# Editing a minibinder against an Acidimicrobiales DUF952 protein

The starting design was a helical minibinder of 93 residues that rested its second and third helices against the target, a DUF952 domain-containing protein from an Acidimicrobiales bacterium.

Target sequence: MLLHIISKSDLERAKASGEIAPPSLESEGFVHCSYPDQLLIPANQRFHGRSDLVALVLNPAAIAQPLVVEDSYGSGTSFPHVYGPIPMDAIDRVIDFQPEPDGSFVLPPALRDSSHPDPESS

Starting design: QNFGPTIAALRPRVAEVRAETEAVEEAEGVPPGGEGSPAVRAARDRLSRAESLLKNILHFHRLLRQTSDPRKKAMYAEIIRYLFRLLRRALAE

A model of the two together, with the target as the first chain:
């Protein structure tokens, strides 16, 4: 199961153009993705407090562009990166992705049924 | 899979973008790290994109040269060609 966090406004732009092409494509060359057990890492690092987000569940079989699992930032964790725009027909599900009142995120229930959330590090 | 000549041609163009960005900053009297005009911010953004894309091209070129797996070679070459298109677009701005 491949996931991508996107704003609702950027999703509407993707619907109009026919493809998911976030700013990272122009600046880094790839779309940032994650697996379910990693979702909260970028959510809490990059999107803290954002209430305008959805999580896209993507079908990798509908993505012809290269998928590279790599650690581009030396964080110690590798993430899936798609080197090209993602077609709209690769979207299997759109899941509302709201933060808790303190601005942090927890794994949406819809994703818990398909995978176990990454527990808080002790 | 002979990307060396293209890389050698693109590196000095990225260096020119850096020099152009510094010239715009100097002409407007923007101190190092200072917030600039829209023109300065646009020049800095273009430079950042060009440098990041070149860094990724060099990364995948290194991986391409290190692997003997033909599937990985083909994938890395596809990524490099894609990144060249993005870099050329940034350089044309």
């Amino acid at each position: 199961m491949l996931l991508h966090i996107i704003s609702k406004s950027d999703l509407e732009r993707a619907k109009a153009s026919g493809e998911i092409a976030p700013p990272s494509l122009e600046s880094e060359g790839f779309v940032h993705c994650s697996y379910p057990d990693q979702l909260l890492i970028p959510a809490n690092q990059r999107f803290h407090g954002r209430s305008d987000l959805v999580a896209l569940v993507l079908n990798p079989a509908a993505i012809a562009q290269p998928l590279v699992v790599e650690d581009s930032y030396g964080s110690g964790t590798s993430f899936p990166h798609v080197y090209g725009p993602i077609p709209m027909d690769a979207i299997d599900r759109v899941i509302d992705f709201q933060p808790e009142p303190d601005g942090s995120f927890v794994l949406p229930p819809a994703l818990r049924d398909s995978s176990h959330p990454d527990p808080e590090s002790s | 899979q002979n990307f060396g000549p293209t890389i050698a041609a693109l590196r000095p163009r990225v260096a020119e973008v850096r020099a152009e960005t510094e010239a715009v900053e100097e002409a407007e009297g923007v101190p190092p790290g200072g917030e600039g005009s829209p023109a300065v911010r646009a020049a800095r953004d273009r430079l950042s994109r060009a440098e990041s894309l070149l860094k990724n091209i060099l990364h995948f070129h290194r991986l391409l040269r290190q692997t003997s797996d033909p599937r990985k070679k083909a994938m890395y070459a596809e990524i490099i060609r894609y990144l060249f298109r993005l870099l050329r677009r940034a350089l044309a701005e």

Along binder helix 2, R49 lay against target E26 and S27, S52 and N56 hydrogen-bonded to the backbone of target S27 and E28 respectively, and F60 leaned on target Y83. From helix 3, M75, E78 and I79 gathered around target P66, with M75 also reaching target V68 and I79 target Y83. Binder Y82 covered target G29, Y83 and G84.

All structures and effects described here come from computation, not from experiments. Each mutant was built on and compared with the template, meaning the best design up to that point.

## H59K

The H59K mutant outperformed the starting design in silico and became the template. On helix 2, H59 had only grazed target E70, whereas the longer, positively charged lysine formed a salt bridge with it. Binder L53 also settled against target E28, and binder F60 against target V68, so the gain may reflect both the charge pair and a closer fit of the helix.

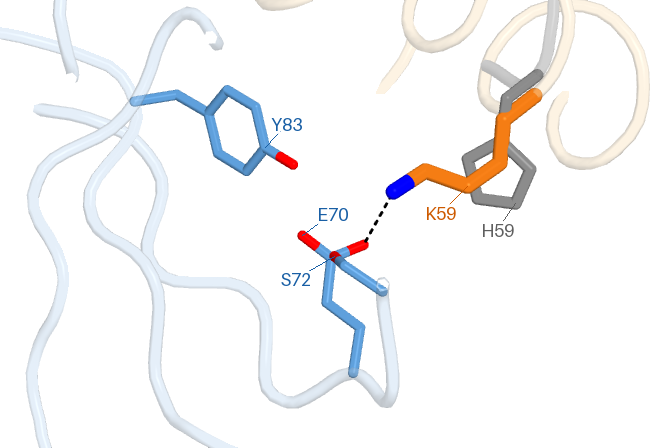
H59K beside target E70, S72 and Y83, with the old side chain in gray, the new one in orange and target residues in blue. Each close-up shows one of several predicted models, with close polar atoms joined by dashes; the text goes by what most predictions agree on, which may be fewer bonds.

## E78D/L86M

With E78D/L86M, the modelled interaction got much weaker, and both helix 3 edits were dropped. The shorter aspartate nearly lost the contact that E78 had made with target P66. M86 reached target E26, where leucine had only skimmed target L25 and G29. Binder Y82 and L83 gained contacts with target L25 and G29 respectively. Poorer packing at P66 is a possible cause, but neither edit was tested alone.

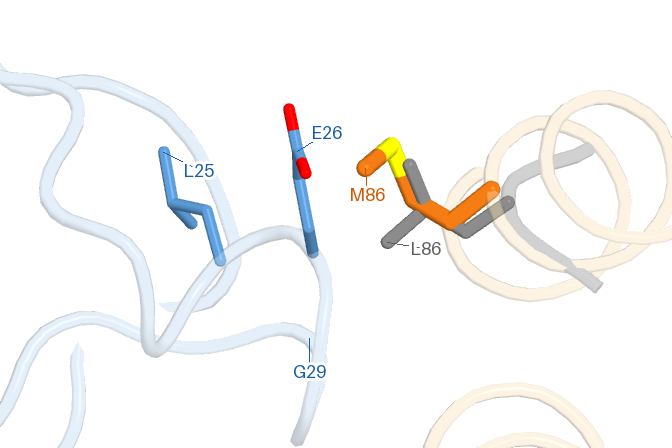
The L86M edit with target L25, E26 and G29.

## S68Q

S68Q made no appreciable difference to the prediction and was not kept. This binder loop position had no lasting contact with the target as either serine or glutamine, which fits the outcome.

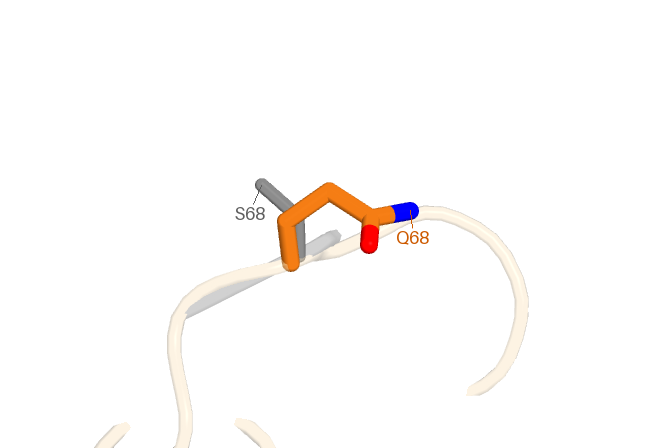
S68Q, with no target residue near enough to be drawn.

## S52P

S52P was computed to be unfavorable, so serine stayed. Its hydrogen bond from helix 2 to the backbone of target S27 gave way to a marginal contact. Proline has no hydroxyl or backbone NH to donate a hydrogen bond, and it tends to distort helices, so either the lost bond or local strain could account for the result.

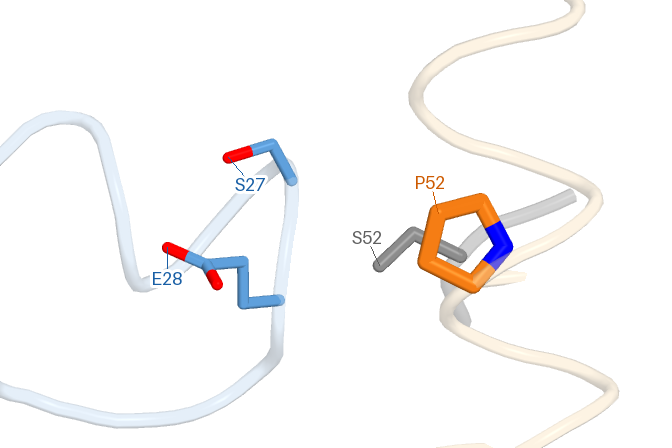
S52P next to target S27 and E28.

## F60T

The F60T mutant came out behind in the prediction and was set aside. The phenylalanine on helix 2 had rested on target V68 and Y83, while threonine made no stable contact. A small, polar side chain probably could not span the distance to this hydrophobic patch, and a new hydrogen bond from binder K59 to target Y83 did not make up for it.

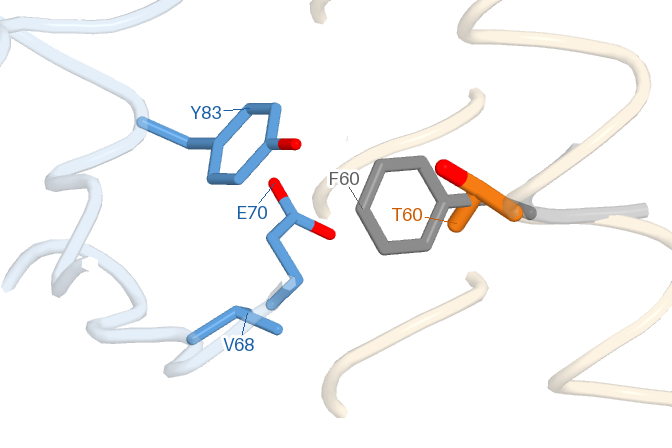
F60T with target V68, E70 and Y83.

## L86V

L86V was expected to give a stronger binder and joined H59K in the template. Leucine had made only glancing contact with target L25 and G29, and valine sat against target E26 instead. One turn away on helix 3, binder L83 gained contacts with target G29 and Y83. The compact side chain may have let the helix seat better. Reaching E26 was no guarantee of a gain, since methionine had done so in the unfavorable E78D/L86M mutant.

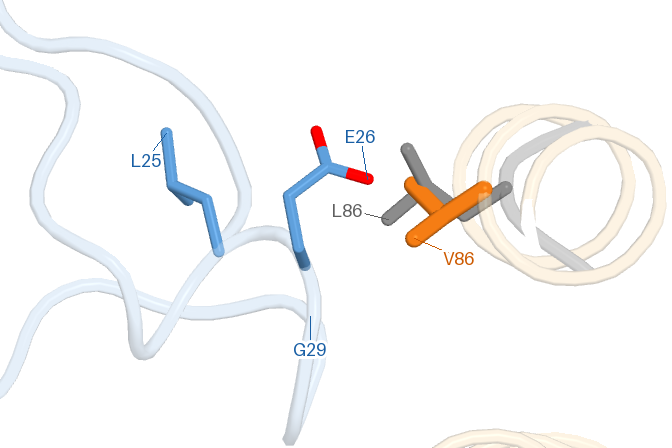
L86V near target L25, E26 and G29.

## L83F

L83F underperformed by a wide margin in silico, and leucine was retained. Binder L83 had been nestled against target G29 and Y83, but the mutant could not be placed reliably on the target. A rigid ring may be too bulky this close to the target backbone, although there were no dependable new contacts to confirm that.

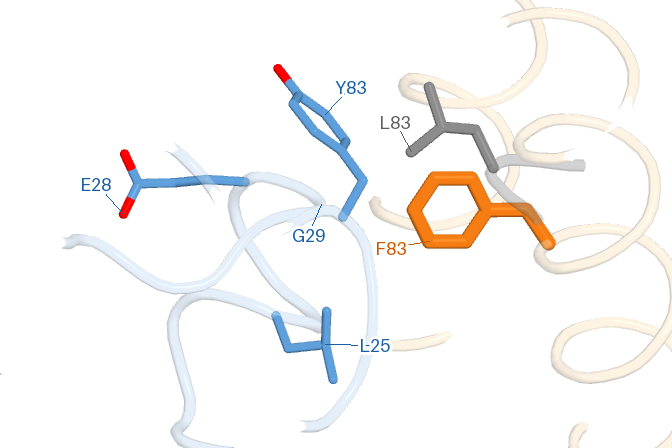
Binder L83F among target L25, E28, G29 and Y83.

## E78Q

The E78Q mutant came out level with the template in the prediction and was not adopted. Glutamine lay against target P66 just as glutamate had, so the negative charge appeared dispensable. The shorter aspartate had almost lost this contact in E78D/L86M, which suggests that reach matters more than charge for touching the proline ring.

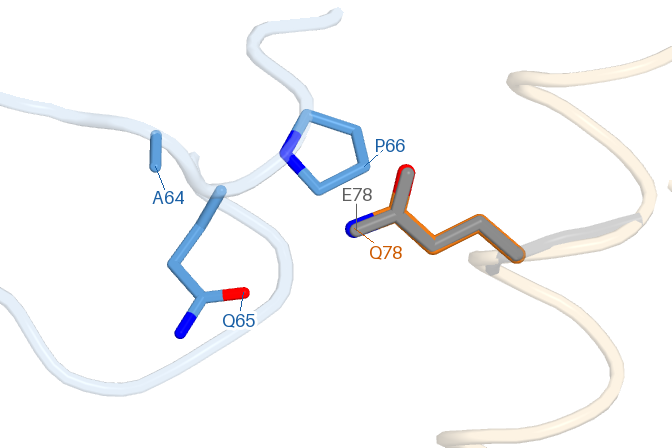
E78Q alongside target A64, Q65 and P66.

## N56R

N56R left the modelled interaction about as strong as before, and the template did not change. Arginine preserved the hydrogen bond from helix 2 to the backbone of target E28. It added packing against target F30 and Y83, a salt bridge with target E70 and a hydrogen bond to target Y83. These contacts do not explain the flat outcome, though the cost of ordering and desolvating a long, charged side chain may have offset them.

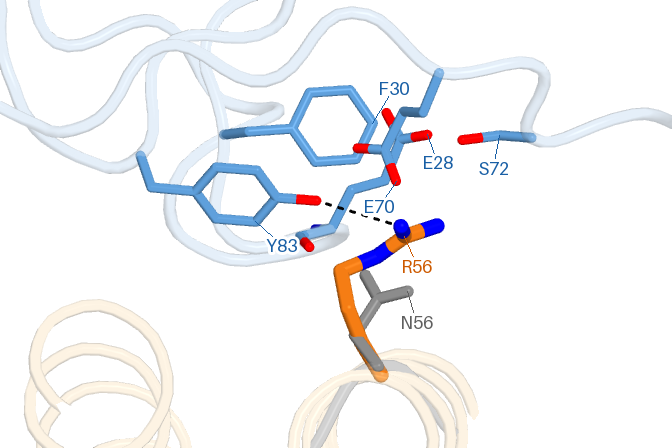
N56R with target E28, F30, E70, S72 and Y83.

## R18E

The charge reversal R18E was computed to be neutral and was not carried forward. The position lies on binder helix 1, outside the interface, and neither side chain engaged the target steadily.

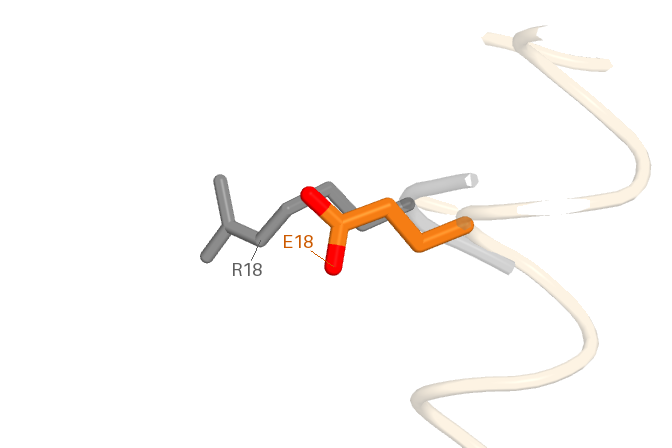
R18E, with no target residue within drawing range.

## N56R/Y82F

The double mutant N56R/Y82F came out ahead in the prediction, and both edits entered the template. R56 made the same contacts as in the single mutant, plus a hydrogen bond to target S72. On helix 3, F82 kept the tyrosine's contacts with target G29, Y83 and G84 and extended them to target L25 and P85. Binder R49 lost its contact with target E26.

Because N56R alone had been neutral, adding Y82F appears to have made the difference, perhaps because a ring without a hydroxyl fitted better into this largely nonpolar site. Y82F was never tested alone, so the gain may also have depended on R56.

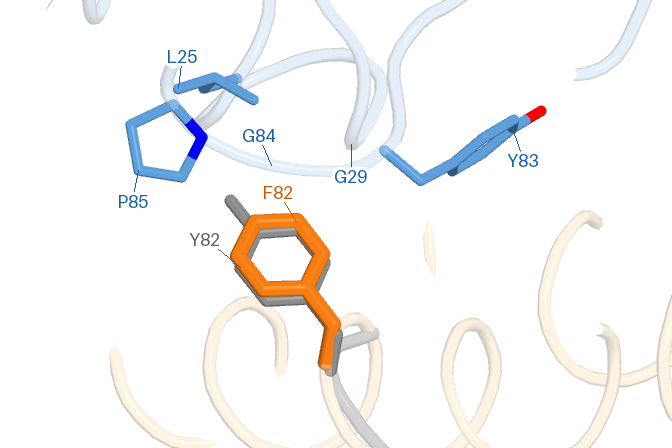
The Y82F edit amid target L25, G29, Y83, G84 and P85.

## L58E

L58E performed on a par with the template in silico and was left out. Although it lies on helix 2, position 58 had no persistent target contact before or after the edit. Binder F82 lost its contact with target G29, apparently at little cost.

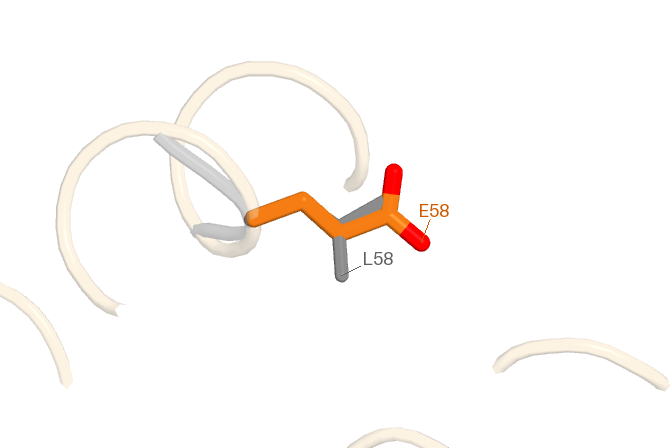
L58E, with no target residue close enough to show.

## L53Y

L53Y was computed to be strongly unfavorable and was discarded. The leucine on helix 2 had rested against target E28. Tyrosine touched target E26, E28 and G29 and hydrogen-bonded to the E26 backbone. Binder R49 also regained target E26, and binder S52 bonded to the backbone of target E28. On helix 3, however, L83 came away from target G29 and V86 from target E26. The large ring seems to have competed with helix 3 for the same surface, displacing packing worth more than what it added.

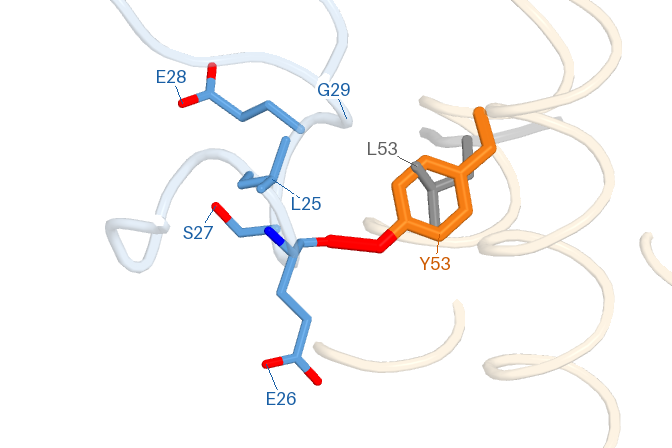
L53Y against the target stretch from L25 to G29.

## M75K

With M75K, predicted binding was essentially unchanged, and the template kept methionine. This helix 3 residue had contacted target P66 and V68. Lysine held on to P66, gave up V68 and hydrogen-bonded to the backbone of target L67. Its aliphatic stem probably stood in for part of the methionine, with the new bond balancing the lost packing.

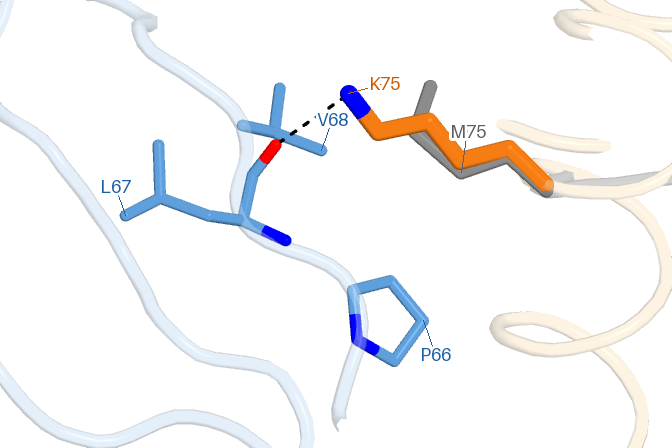
M75K beside target P66, L67 and V68.

## A50S

A50S neither gained nor lost ground in the prediction and was not retained. Alanine at this helix 2 position made no regular contact with the target, and the added hydroxyl found no partner there either.

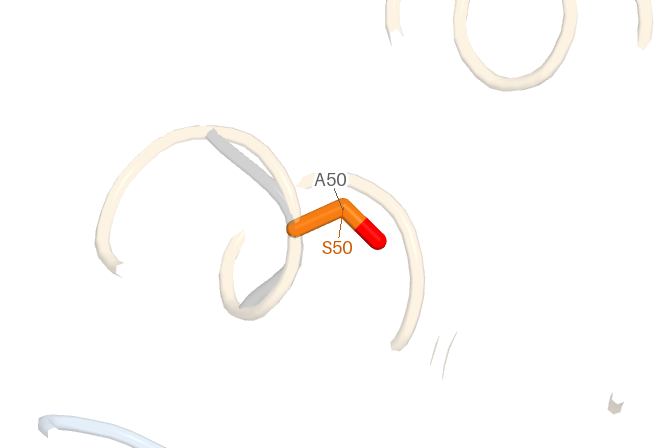
A50S, with no target residue near enough to appear.

## F60L/F82M

F60L/F82M was expected to be a far weaker binder, so both phenylalanines stayed. In the template, F60 on helix 2 covered target V68 and Y83, while F82 on helix 3 met target L25, G29, Y83, G84 and P85. With both replaced, modelling found no trustworthy arrangement of the complex. Removing flat aromatic surface from both helices plausibly undermined the hydrophobic center of the interface, but the loss cannot be divided between the edits.

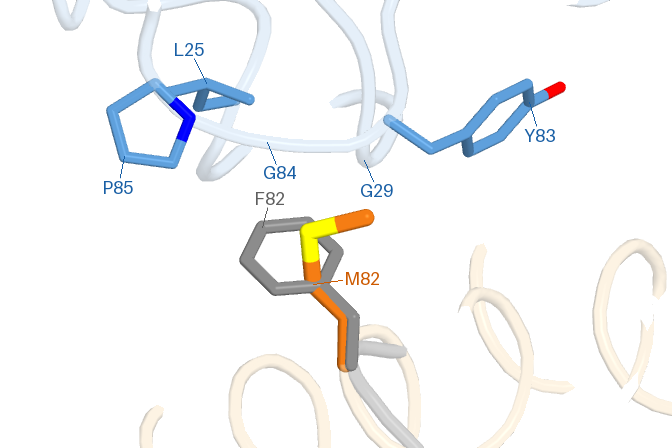
The F82M edit, laid onto the earlier design's pose, with target L25, G29, Y83, G84 and P85.

## L53H

The modelled interaction got weaker with L53H, and the edit was rejected. Histidine kept the leucine's contact with target E28 and added a hydrogen bond to the backbone of target E26. Elsewhere, binder R56 lost its salt bridge with target E70 and its hydrogen bond to target Y83, and binder F82 slipped off target G29. As with tyrosine, a polar ring here appeared to gain a local bond at the expense of contacts made by other residues.

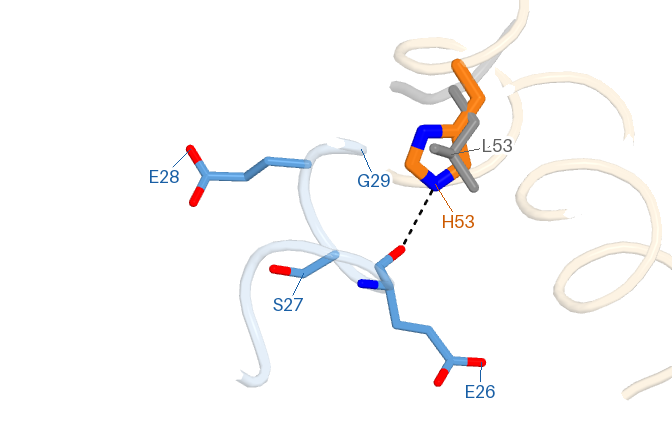
L53H near target E26, S27, E28 and G29.

## F82L

The F82L mutant fell far behind in the prediction, leaving the template as it was. Leucine still touched target G29 and Y83 but no longer reached target L25, G84 or P85. Binder R56 also lost its salt bridge with target E70, its hydrogen bond to target S72 and its packing against target Y83. This single edit suggests that the broad ring both filled its own site and helped hold helix 2 in position.

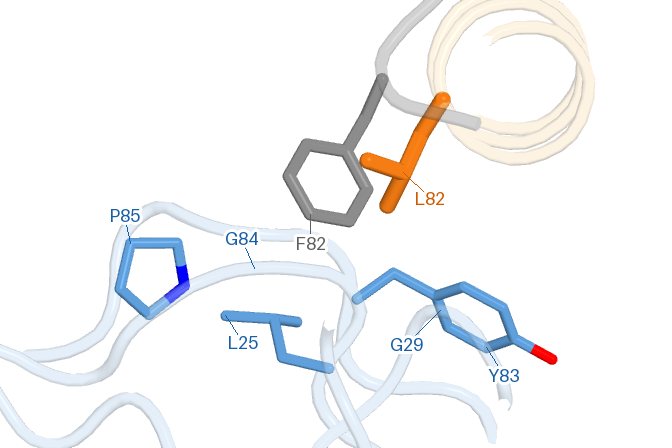
F82L with target L25, G29, Y83, G84 and P85.

## The final design and what the predictions favor

The best design overall was H59K/L86V/N56R/Y82F. It far outperformed the starting design in silico, and its interface was predicted with confidence.

Final design: QNFGPTIAALRPRVAEVRAETEAVEEAEGVPPGGEGSPAVRAARDRLSRAESLLKRILKFHRLLRQTSDPRKKAMYAEIIRFLFRVLRRALAE

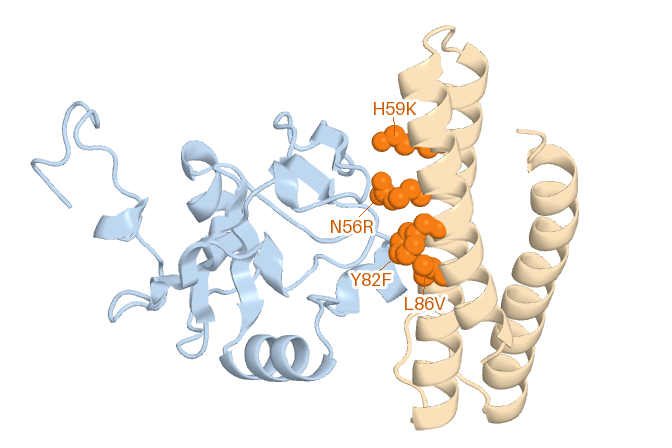
The whole final complex, with the target in pale blue, the binder in pale orange and the side chains that differ from the start as orange spheres.

The predictions favor a binder that surrounds target Y83 with hydrophobic side chains from two helices, here F60, I79, F82 and L83. Phenylalanine is the preferred residue among those tried at positions 60 and 82, the first reaching target V68 and the second spreading across target L25, G29, G84 and P85. Beside this patch, long cationic side chains suit target E70. K59 helped as a single edit, whereas R56, which also bonded to target E28, S72 and Y83, came out ahead only together with F82.

Along target E26 to G29, the models prefer modest aliphatic side chains, namely L53, L83 and V86, with R49 resting on target S27. Around target P66, binder positions 75 and 78 appear to need enough length to reach the proline but tolerate changes in charge. Edits at the noncontacting binder positions 18, 50, 58 and 68 offered no advantage.

The predictions argue against proline at binder position 52, polar rings at 53, phenylalanine at 83, and smaller nonaromatic residues at 60 or 82. They favor preserving the joint fit of both helices over adding local contacts that disturb it.